Engineer: The target is the chloroplast ATP synthase epsilon chain from Bryopsidales.

Target sequence: MILNFRVITPYCVFLEDQADEILLSTNTGQIGILSKHAPLITSLDVGVFFFRMKSNNWNSIAIMGGFAIVKNDNIIILANEAESFDTIDLQEAKLDFENAKQKFIEATNIKQRVSANFELKRAKARYEVKISK

Starting minibinder sequence: DALEELDEIDASDDLAELVEGYLALLKRLQRRPRRRLRGRDRRNFDEWFDFLMEIAREIIRAFKGGEGDEEELRRMKDQLRQRVAFLIRKFAAR

Co-folded model of the target and the binder:
Amino acid sequence: MILNFRVITPYCVFLEDQADEILLSTNTGQIGILSKHAPLITSLDVGVFFFRMKSNNWNSIAIMGGFAIVKNDNIIILANEAESFDTIDLQEAKLDFENAKQKFIEATNIKQRVSANFELKRAKARYEVKISK
Amino acid sequence: DALEELDEIDASDDLAELVEGYLALLKRLQRRPRRRLRGRDRRNFDEWFDFLMEIAREIIRAFKGGEGDEEELRRMKDQLRQRVAFLIRKFAAR
């Protein structure tokens, strides 16, 4: 049984592919989607979107929040931003992640903490995409 | 102007009424730029708006039906608002 999915940003269709299994990063945890999943619309957290055919290793992309629409074995991801393995530089992602951690530690007010938390999640997702292959 | 309208919509205490305002605004934002698009660009633009409108309708339906977690519905509303504000900035400057 095959899932069809598209990752759509405000600018383009970022990725269109097939999978047996998809993992979504939501604000309450990770959700697995298999064939014949009940209809679902949910918000997505900043994190990693995983997909694969059953016998294969996981493929991953970084998603900077958005929505998932699951219906009739079709999945639409409306991503605010998306980044693929190939476009992320490992050394840059590692440095960005370390810098974001430091900024999070240094945040002193609510506005700085919210911004630093978003940047930390973003940097972590980008780094996780590079190290998960 | 359109950002002021967004702020006026945000003033509602009723989640369904608020999101219905977003839905109406999305329909208006779609009309003008759509006329200038052709082929693949127009199809992508229409599909993008169709999905956002579907999300808006689902939030309204779930809230009116007493379904789901209200906190989750409000998180979805906040993300929808961010996307609407982005579209206003992108298209209302024309």

Analyst: Every complex here is modeled, so the structures and binding outcomes are predictions, not measurements.

Engineer: The first trial is N44A+W48F. Binder Asn44 grazes target Val13, while Trp48 lies against target Ile8, Thr9 and Pro10, hydrogen bonding to the Thr9 backbone. What happens?

Analyst: The pair is predicted to be strongly beneficial and is carried forward. Ala44 meets target Cys12. Phe48 loses the hydrogen bond but keeps those neighbors and adds target Leu78. A smaller ring may fit this largely nonpolar patch better, though neither mutation can be credited alone.

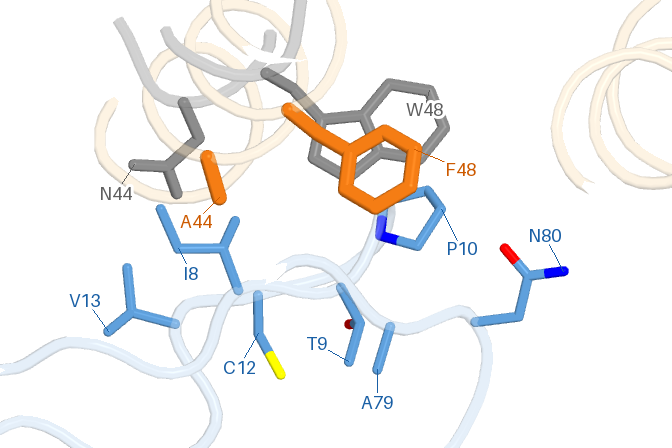
N44A+W48F near target Ile8, Pro10 and Cys12, with old side chains gray, new ones orange and target residues blue. Throughout, dashed lines are the polar contacts of just the one model drawn; some don't hold up in repeat predictions, and the text doesn't count them.

Engineer: What about F48W+L52F? Binder Phe48 covers that patch, and Leu52 touches target Phe67 and Leu78.

Analyst: This is expected to be a much weaker binder. Trp48 no longer reaches Thr9, and Phe52 loses Phe67 and only skims Leu78. The larger side chains may crowd the interface, but either could be responsible.

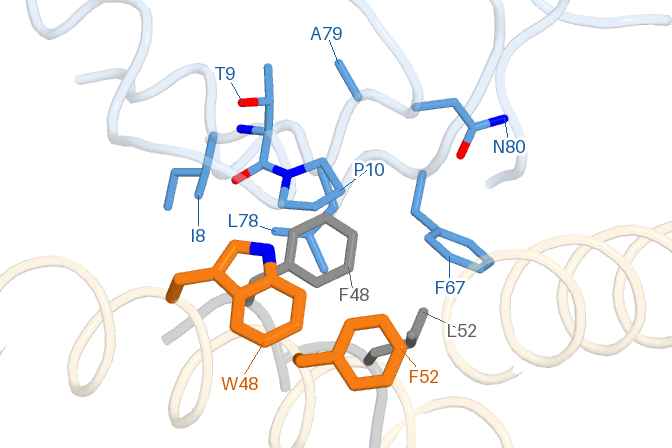
F48W+L52F with target Ile8, Pro10, Phe67 and Leu78.

Engineer: Next is F51R+I55V. Binder Phe51 contacts target Ile8, Ile69, Ile76 and Leu78; Ile55 contacts target Ile41, Phe67 and Ile69.

Analyst: It comes out ahead in the prediction and becomes the best design so far. Val55 keeps the same partners, and Arg51 keeps all but Ile8, presumably using its hydrocarbon stem. The contacts don't explain the gain or say which mutation supplies it.

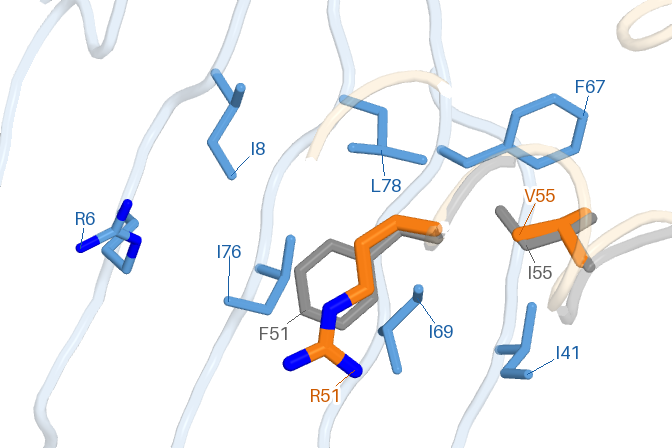
F51R+I55V with target Ile41, Phe67, Ile69, Ile76 and Leu78.

Engineer: And Q79M? Binder Gln79 rests against target Ser43 and Phe67.

Analyst: The calculation disfavors it, so Gln79 stays. Methionine touches the same residues, leaving no evident structural reason for the loss.

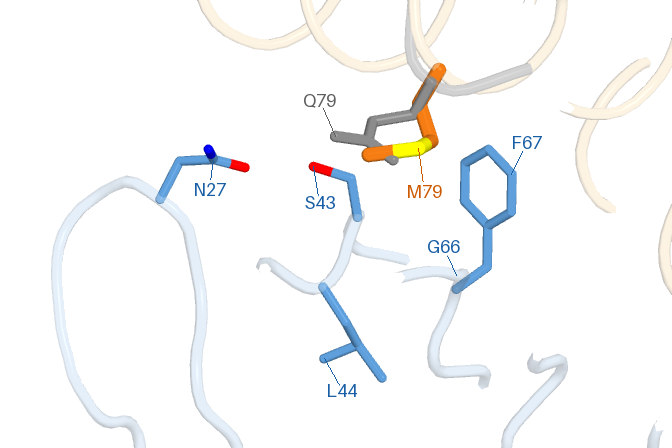
Q79M beside target Ser43 and Phe67.

Engineer: How does R35K fare? Binder Arg35, in the second helix, has no consistent contact with the target.

Analyst: It is predicted to be neutral and isn't kept. Lysine also stays clear of the target and preserves the charge, so probably little changes.

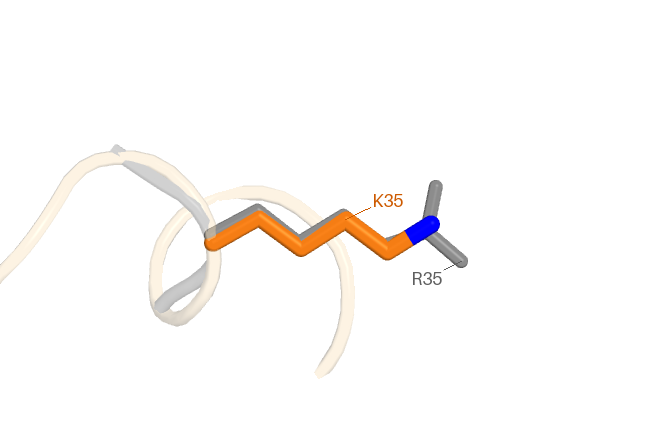
R35K, with no target residue near enough to draw.

Engineer: Consider L52A+F91H. Binder Leu52 touches target Phe67 and Leu78, and Phe91 touches target Pro10 and Tyr11.

Analyst: That falls far behind in the prediction. Ala52 only brushes Leu78, and His91 has no lasting contact. Binder Phe45 and Lys90 pick up Pro10 and Tyr11, respectively, but apparently cannot compensate. Lost hydrophobic contact is a plausible cause, at either position or both.

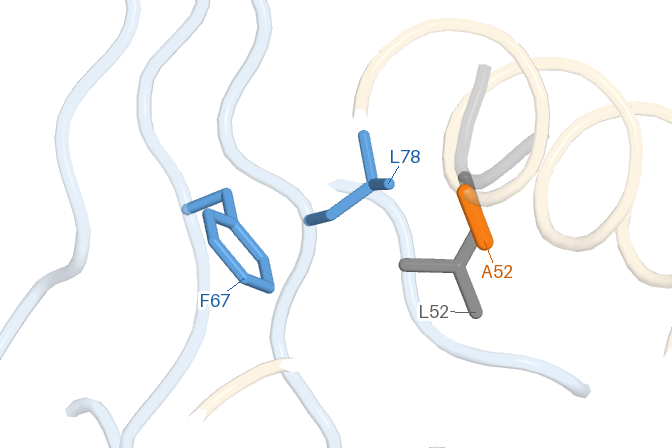
L52A with target Phe67 and Leu78.

Engineer: What does R83S do? Binder Arg83, in the fourth helix, leans on target Phe67 and Asn80.

Analyst: It is favored by the calculation and joins the best design so far. Ser83 hydrogen bonds to Asn80, while binder Gln79 gains contact with target Gly66, and binder Phe86 with target Glu81. A small polar side chain may let this helix settle closer.

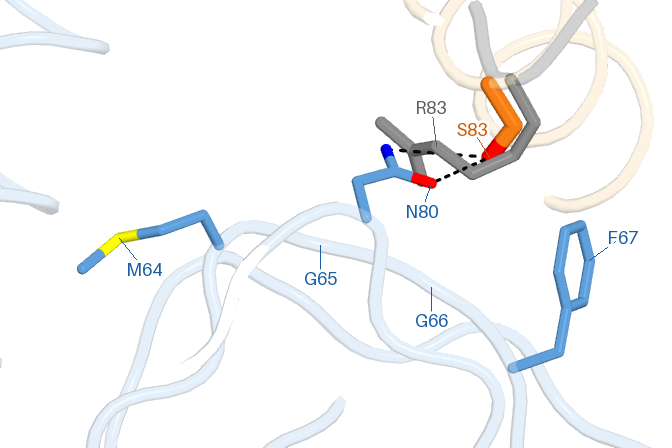
R83S near target Gly66, Phe67 and Asn80.

Engineer: Then R51L+M76Q. Binder Arg51 touches target Ile69, Ile76 and Leu78, near the likewise positive target Arg6. Binder Met76 touches target Ile41 and Phe67.

Analyst: The prediction is essentially unchanged, so neither is adopted. Leu51 removes the like-charge pairing but loses Ile69. Gln76 keeps Phe67 and hydrogen bonds to the Ile41 backbone. Gains and losses may cancel.

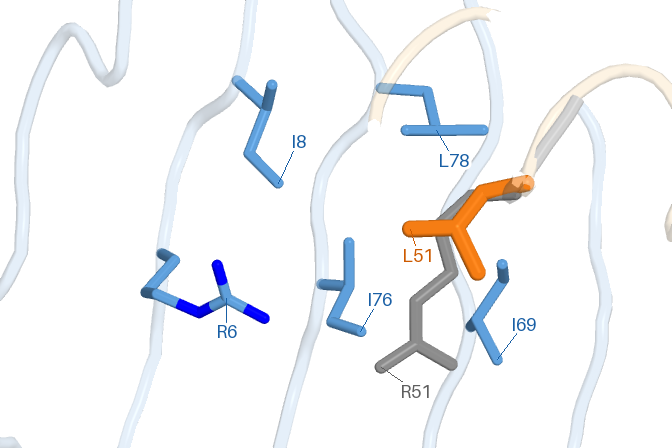
R51L with target Arg6, Ile69, Ile76 and Leu78.

Engineer: What about E58Y? Binder Glu58 sits against target Ile41.

Analyst: It is predicted to be strongly deleterious. The binder adopts a different pose, in which Tyr58 has no stable target contact. A rigid ring may be hard to accommodate in the original arrangement, though the contacts don't establish that.

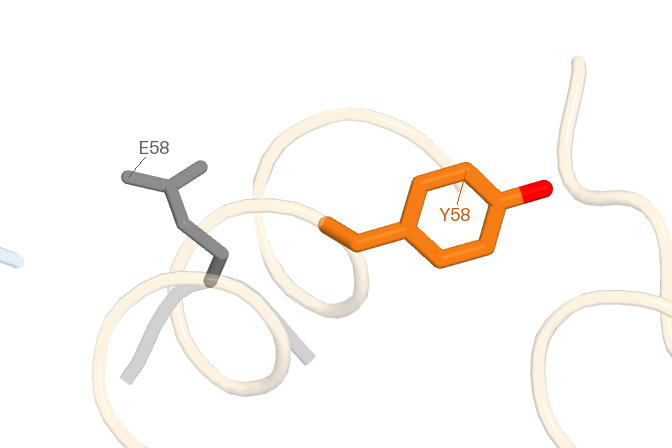
E58Y, with the earlier binder overlaid on this trial's pose and no target residue close enough to draw.

Engineer: Take I9V+S83T. Binder Ile9 makes no regular target contact, and Ser83 hydrogen bonds to target Asn80.

Analyst: The calculation has no preference, and the pair is set aside. Val9 remains off the interface. Thr83 keeps the hydrogen bond and also nestles against Asn80, suggesting that either small hydroxyl side chain serves.

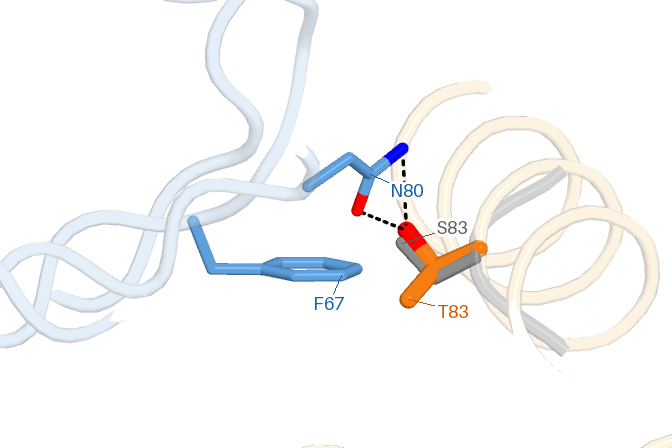
S83T beside target Phe67 and Asn80.

Engineer: And D41M+F48Y? Binder Asp41 grazes target Tyr11. Phe48 now contacts target Ile8, Thr9, Pro10, Leu78 and Ala79.

Analyst: They come out level in the prediction and aren't retained. Met41 is just as peripheral. Tyr48 gives up Ala79 but hydrogen bonds to target Asn80, perhaps an even trade with the ring still on its patch.

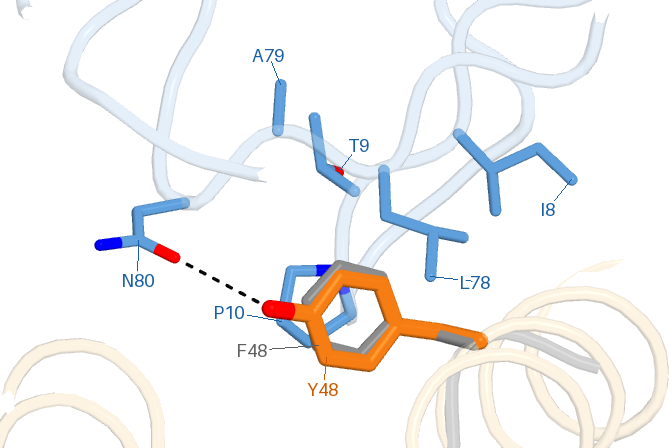
F48Y with target Ile8, Pro10, Leu78, Ala79 and Asn80.

Engineer: How about R51T alone? Binder Arg51 still lies along target Ile69, Ile76 and Leu78, close to Arg6.

Analyst: Predicted binding is about the same, so arginine remains. Thr51 touches only Leu78. Relief of charge repulsion could offset the lost contact, or this position may simply contribute little.

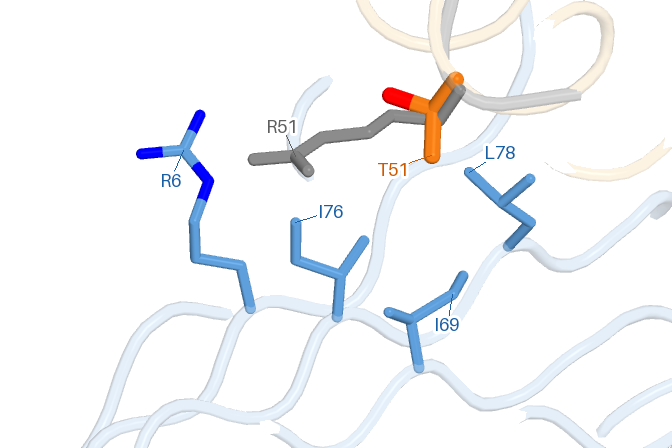
R51T with target Arg6, Ile69, Ile76 and Leu78.

Engineer: Next comes F48Y+Q79V. Binder Phe48 occupies the patch around target Pro10 and Leu78, and Gln79 touches target Ser43, Gly65, Gly66 and Phe67.

Analyst: This is predicted to be neutral and isn't carried forward. Tyr48 again bonds to target Asn80, and Val79 keeps everything except Gly65. Position 79 apparently needn't be polar, so methionine's predicted penalty may reflect its shape.

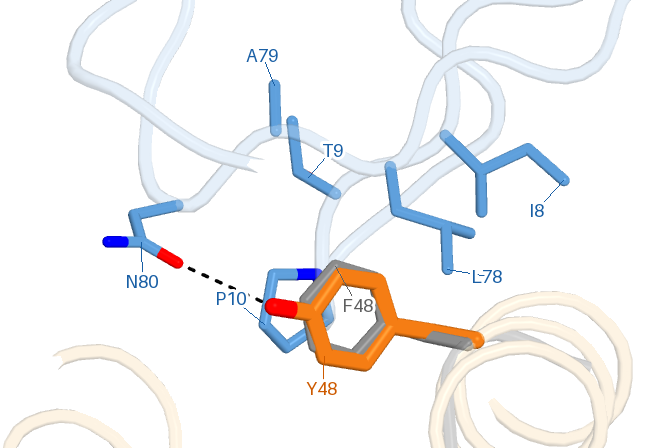
F48Y near target Thr9, Pro10, Leu78 and Asn80.

Engineer: What does E72R do? Binder Glu72 hydrogen bonds to target Thr42.

Analyst: It is neither favored nor disfavored, and Glu72 stays. Arg72 bonds to the backbone of target Ile41 instead. With uncharged partners, the sign of the charge seems unimportant.

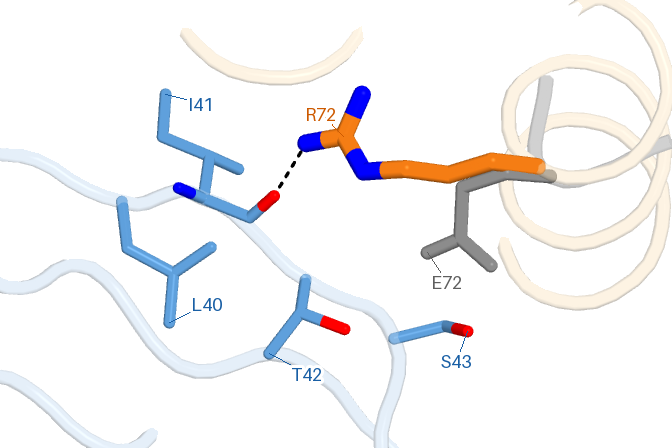
E72R beside target Ile41 and Thr42.

Engineer: And L52V+R75L? Binder Leu52 contacts target Phe67 and Leu78, while Arg75 meets target Thr28 in a loop.

Analyst: The calculation shows no real difference, so both are left out. Leu75 shifts to target Asn27, and Val52 keeps only a faint touch on Leu78. Leucine's contacts therefore look dispensable here, which hints that F91H mattered in the L52A+F91H trial, without proving it.

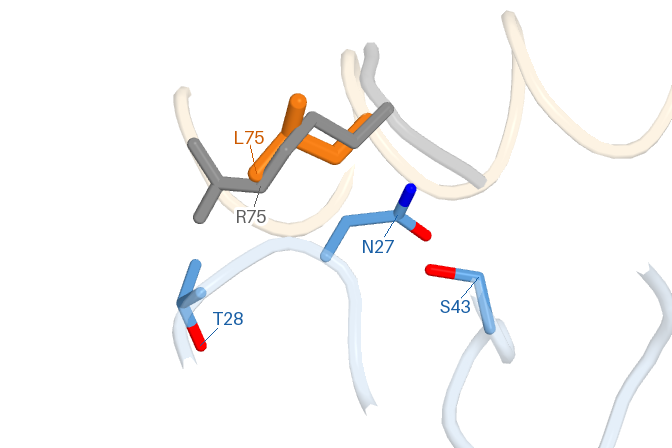
R75L with target Asn27 and Thr28.

Engineer: What about E72Q, at the binder glutamate that bonds to target Thr42?

Analyst: It is expected to bind about equally well and isn't kept. Gln72 hardly reaches Thr42, suggesting that this hydrogen bond adds little.

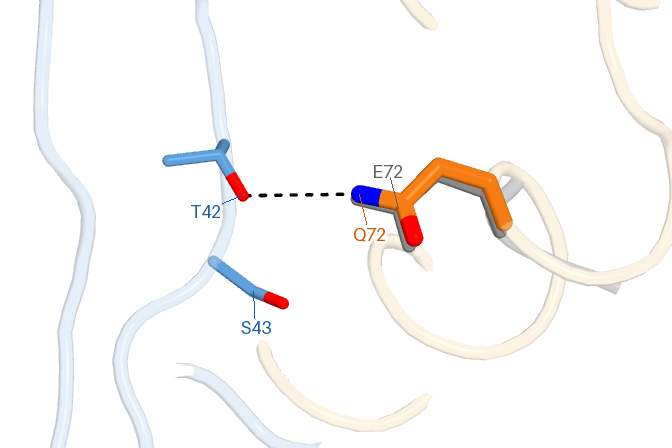
E72Q near target Thr42 and Ser43.

Engineer: Consider E47W. Binder Glu47 forms a salt bridge with target Arg6 and touches target Ile8.

Analyst: It ties in the prediction, so Glu47 remains. Trp47 gives up the salt bridge and spreads across target Ile8, Ile76 and Leu78. Binder Arg51 moves away from target Arg6, Ile69 and Ile76. The ring may mostly replace existing interactions.

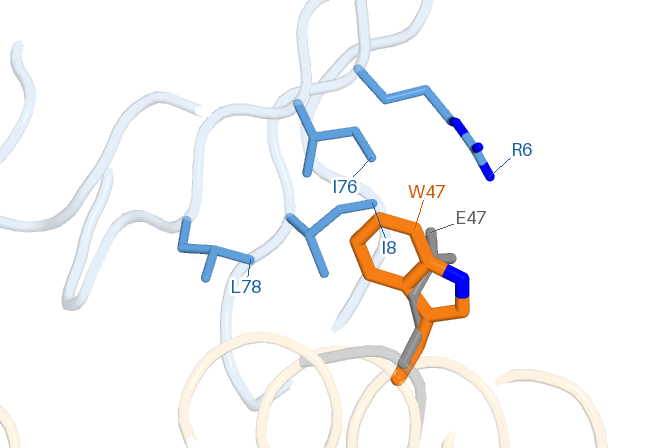
E47W with target Arg6, Ile8, Ile76 and Leu78.

Engineer: How does D41E+E58R fare? Binder Asp41 skims target Tyr11, and Glu58 lies against target Ile41.

Analyst: The pair is predicted to be neutral and isn't adopted. Both new residues keep the old contacts. Position 58 seems to accept either charge, perhaps because glutamate and arginine, unlike tyrosine, offer Ile41 a flexible stem.

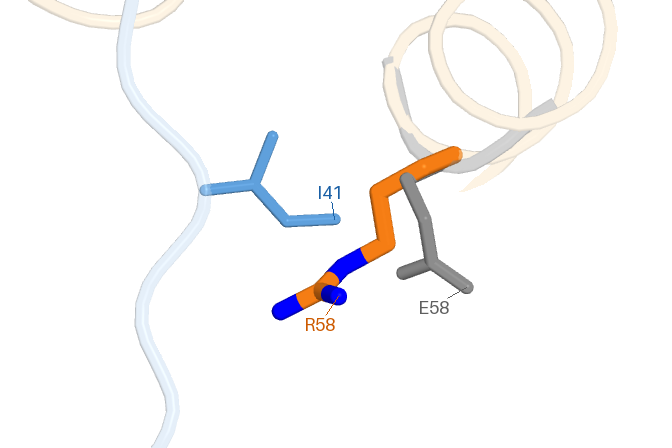
E58R beside target Ile41.

Engineer: And E54F+S83Y? Binder Glu54 brushes target Ile69, and Ser83 hydrogen bonds to target Asn80.

Analyst: This is expected to be a weaker binder. Phe54 meets target Ile41 and Ile69. Tyr83 touches target Gly66, Leu78, Ala79 and Asn80, bonding to the backbone there and to the Asn80 side chain. Yet binder Phe48, Gln79 and Phe86 lose target Ala79, Gly66 and Glu81, respectively. Bulk at 83 may hold the helix away, as arginine seemed to, though E54F could share responsibility.

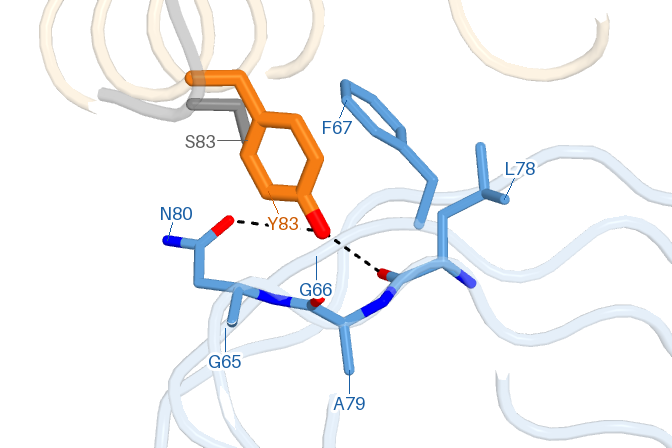
S83Y with target Gly66, Leu78, Ala79 and Asn80.

Engineer: Which design is best overall?

Analyst: The one carrying N44A+W48F+F51R+I55V+R83S. It comes out far ahead of the start in the prediction, with a confidently modeled interface.

Final sequence: DALEELDEIDASDDLAELVEGYLALLKRLQRRPRRRLRGRDRRAFDEFFDRLMEVAREIIRAFKGGEGDEEELRRMKDQLRQSVAFLIRKFAAR

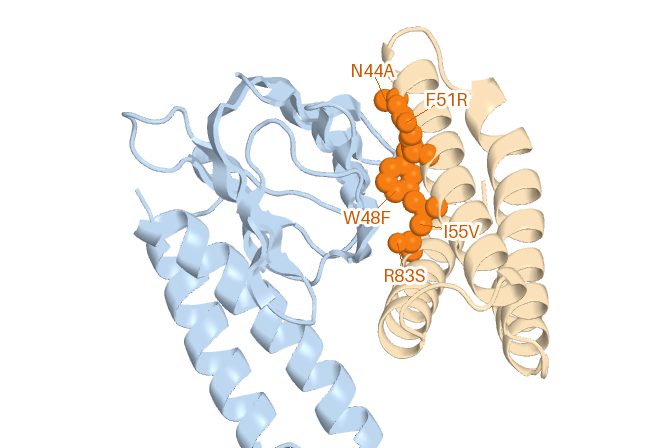
The final complex, with the target pale blue, the binder pale orange and side chains that differ from the start as orange spheres.

Engineer: What does this target want from a binder?

Analyst: The predictions favor the binder's third and fourth helices covering a largely hydrophobic strand surface and its neighboring loops. Binder position 48 suits phenylalanine or tyrosine against target Ile8, Pro10 and Leu78, with Ala44 nearby at target Cys12. Modest aliphatic residues at binder 52 and 55 suit the area around target Phe67, Ile69 and Leu78. Binder Leu87 and Phe91 cover target Pro10, with Phe91 also reaching Tyr11.

The clearest single preference is for a small hydroxyl side chain at binder 83, facing target Asn80. Binder 58 suits a flexible side chain beside target Ile41, and 79 takes glutamine or valine against target Phe67. Binder positions 47, 51, 72, 75 and 76 appear tolerant.

The predictions argue against tyrosine at 58, methionine at 79 and bulk at 83. They also disfavor F48W+L52F and L52A+F91H, though only as pairs. Extra contacts or hydrogen bonds alone do not ensure stronger predicted binding, especially when neighboring residues lose theirs.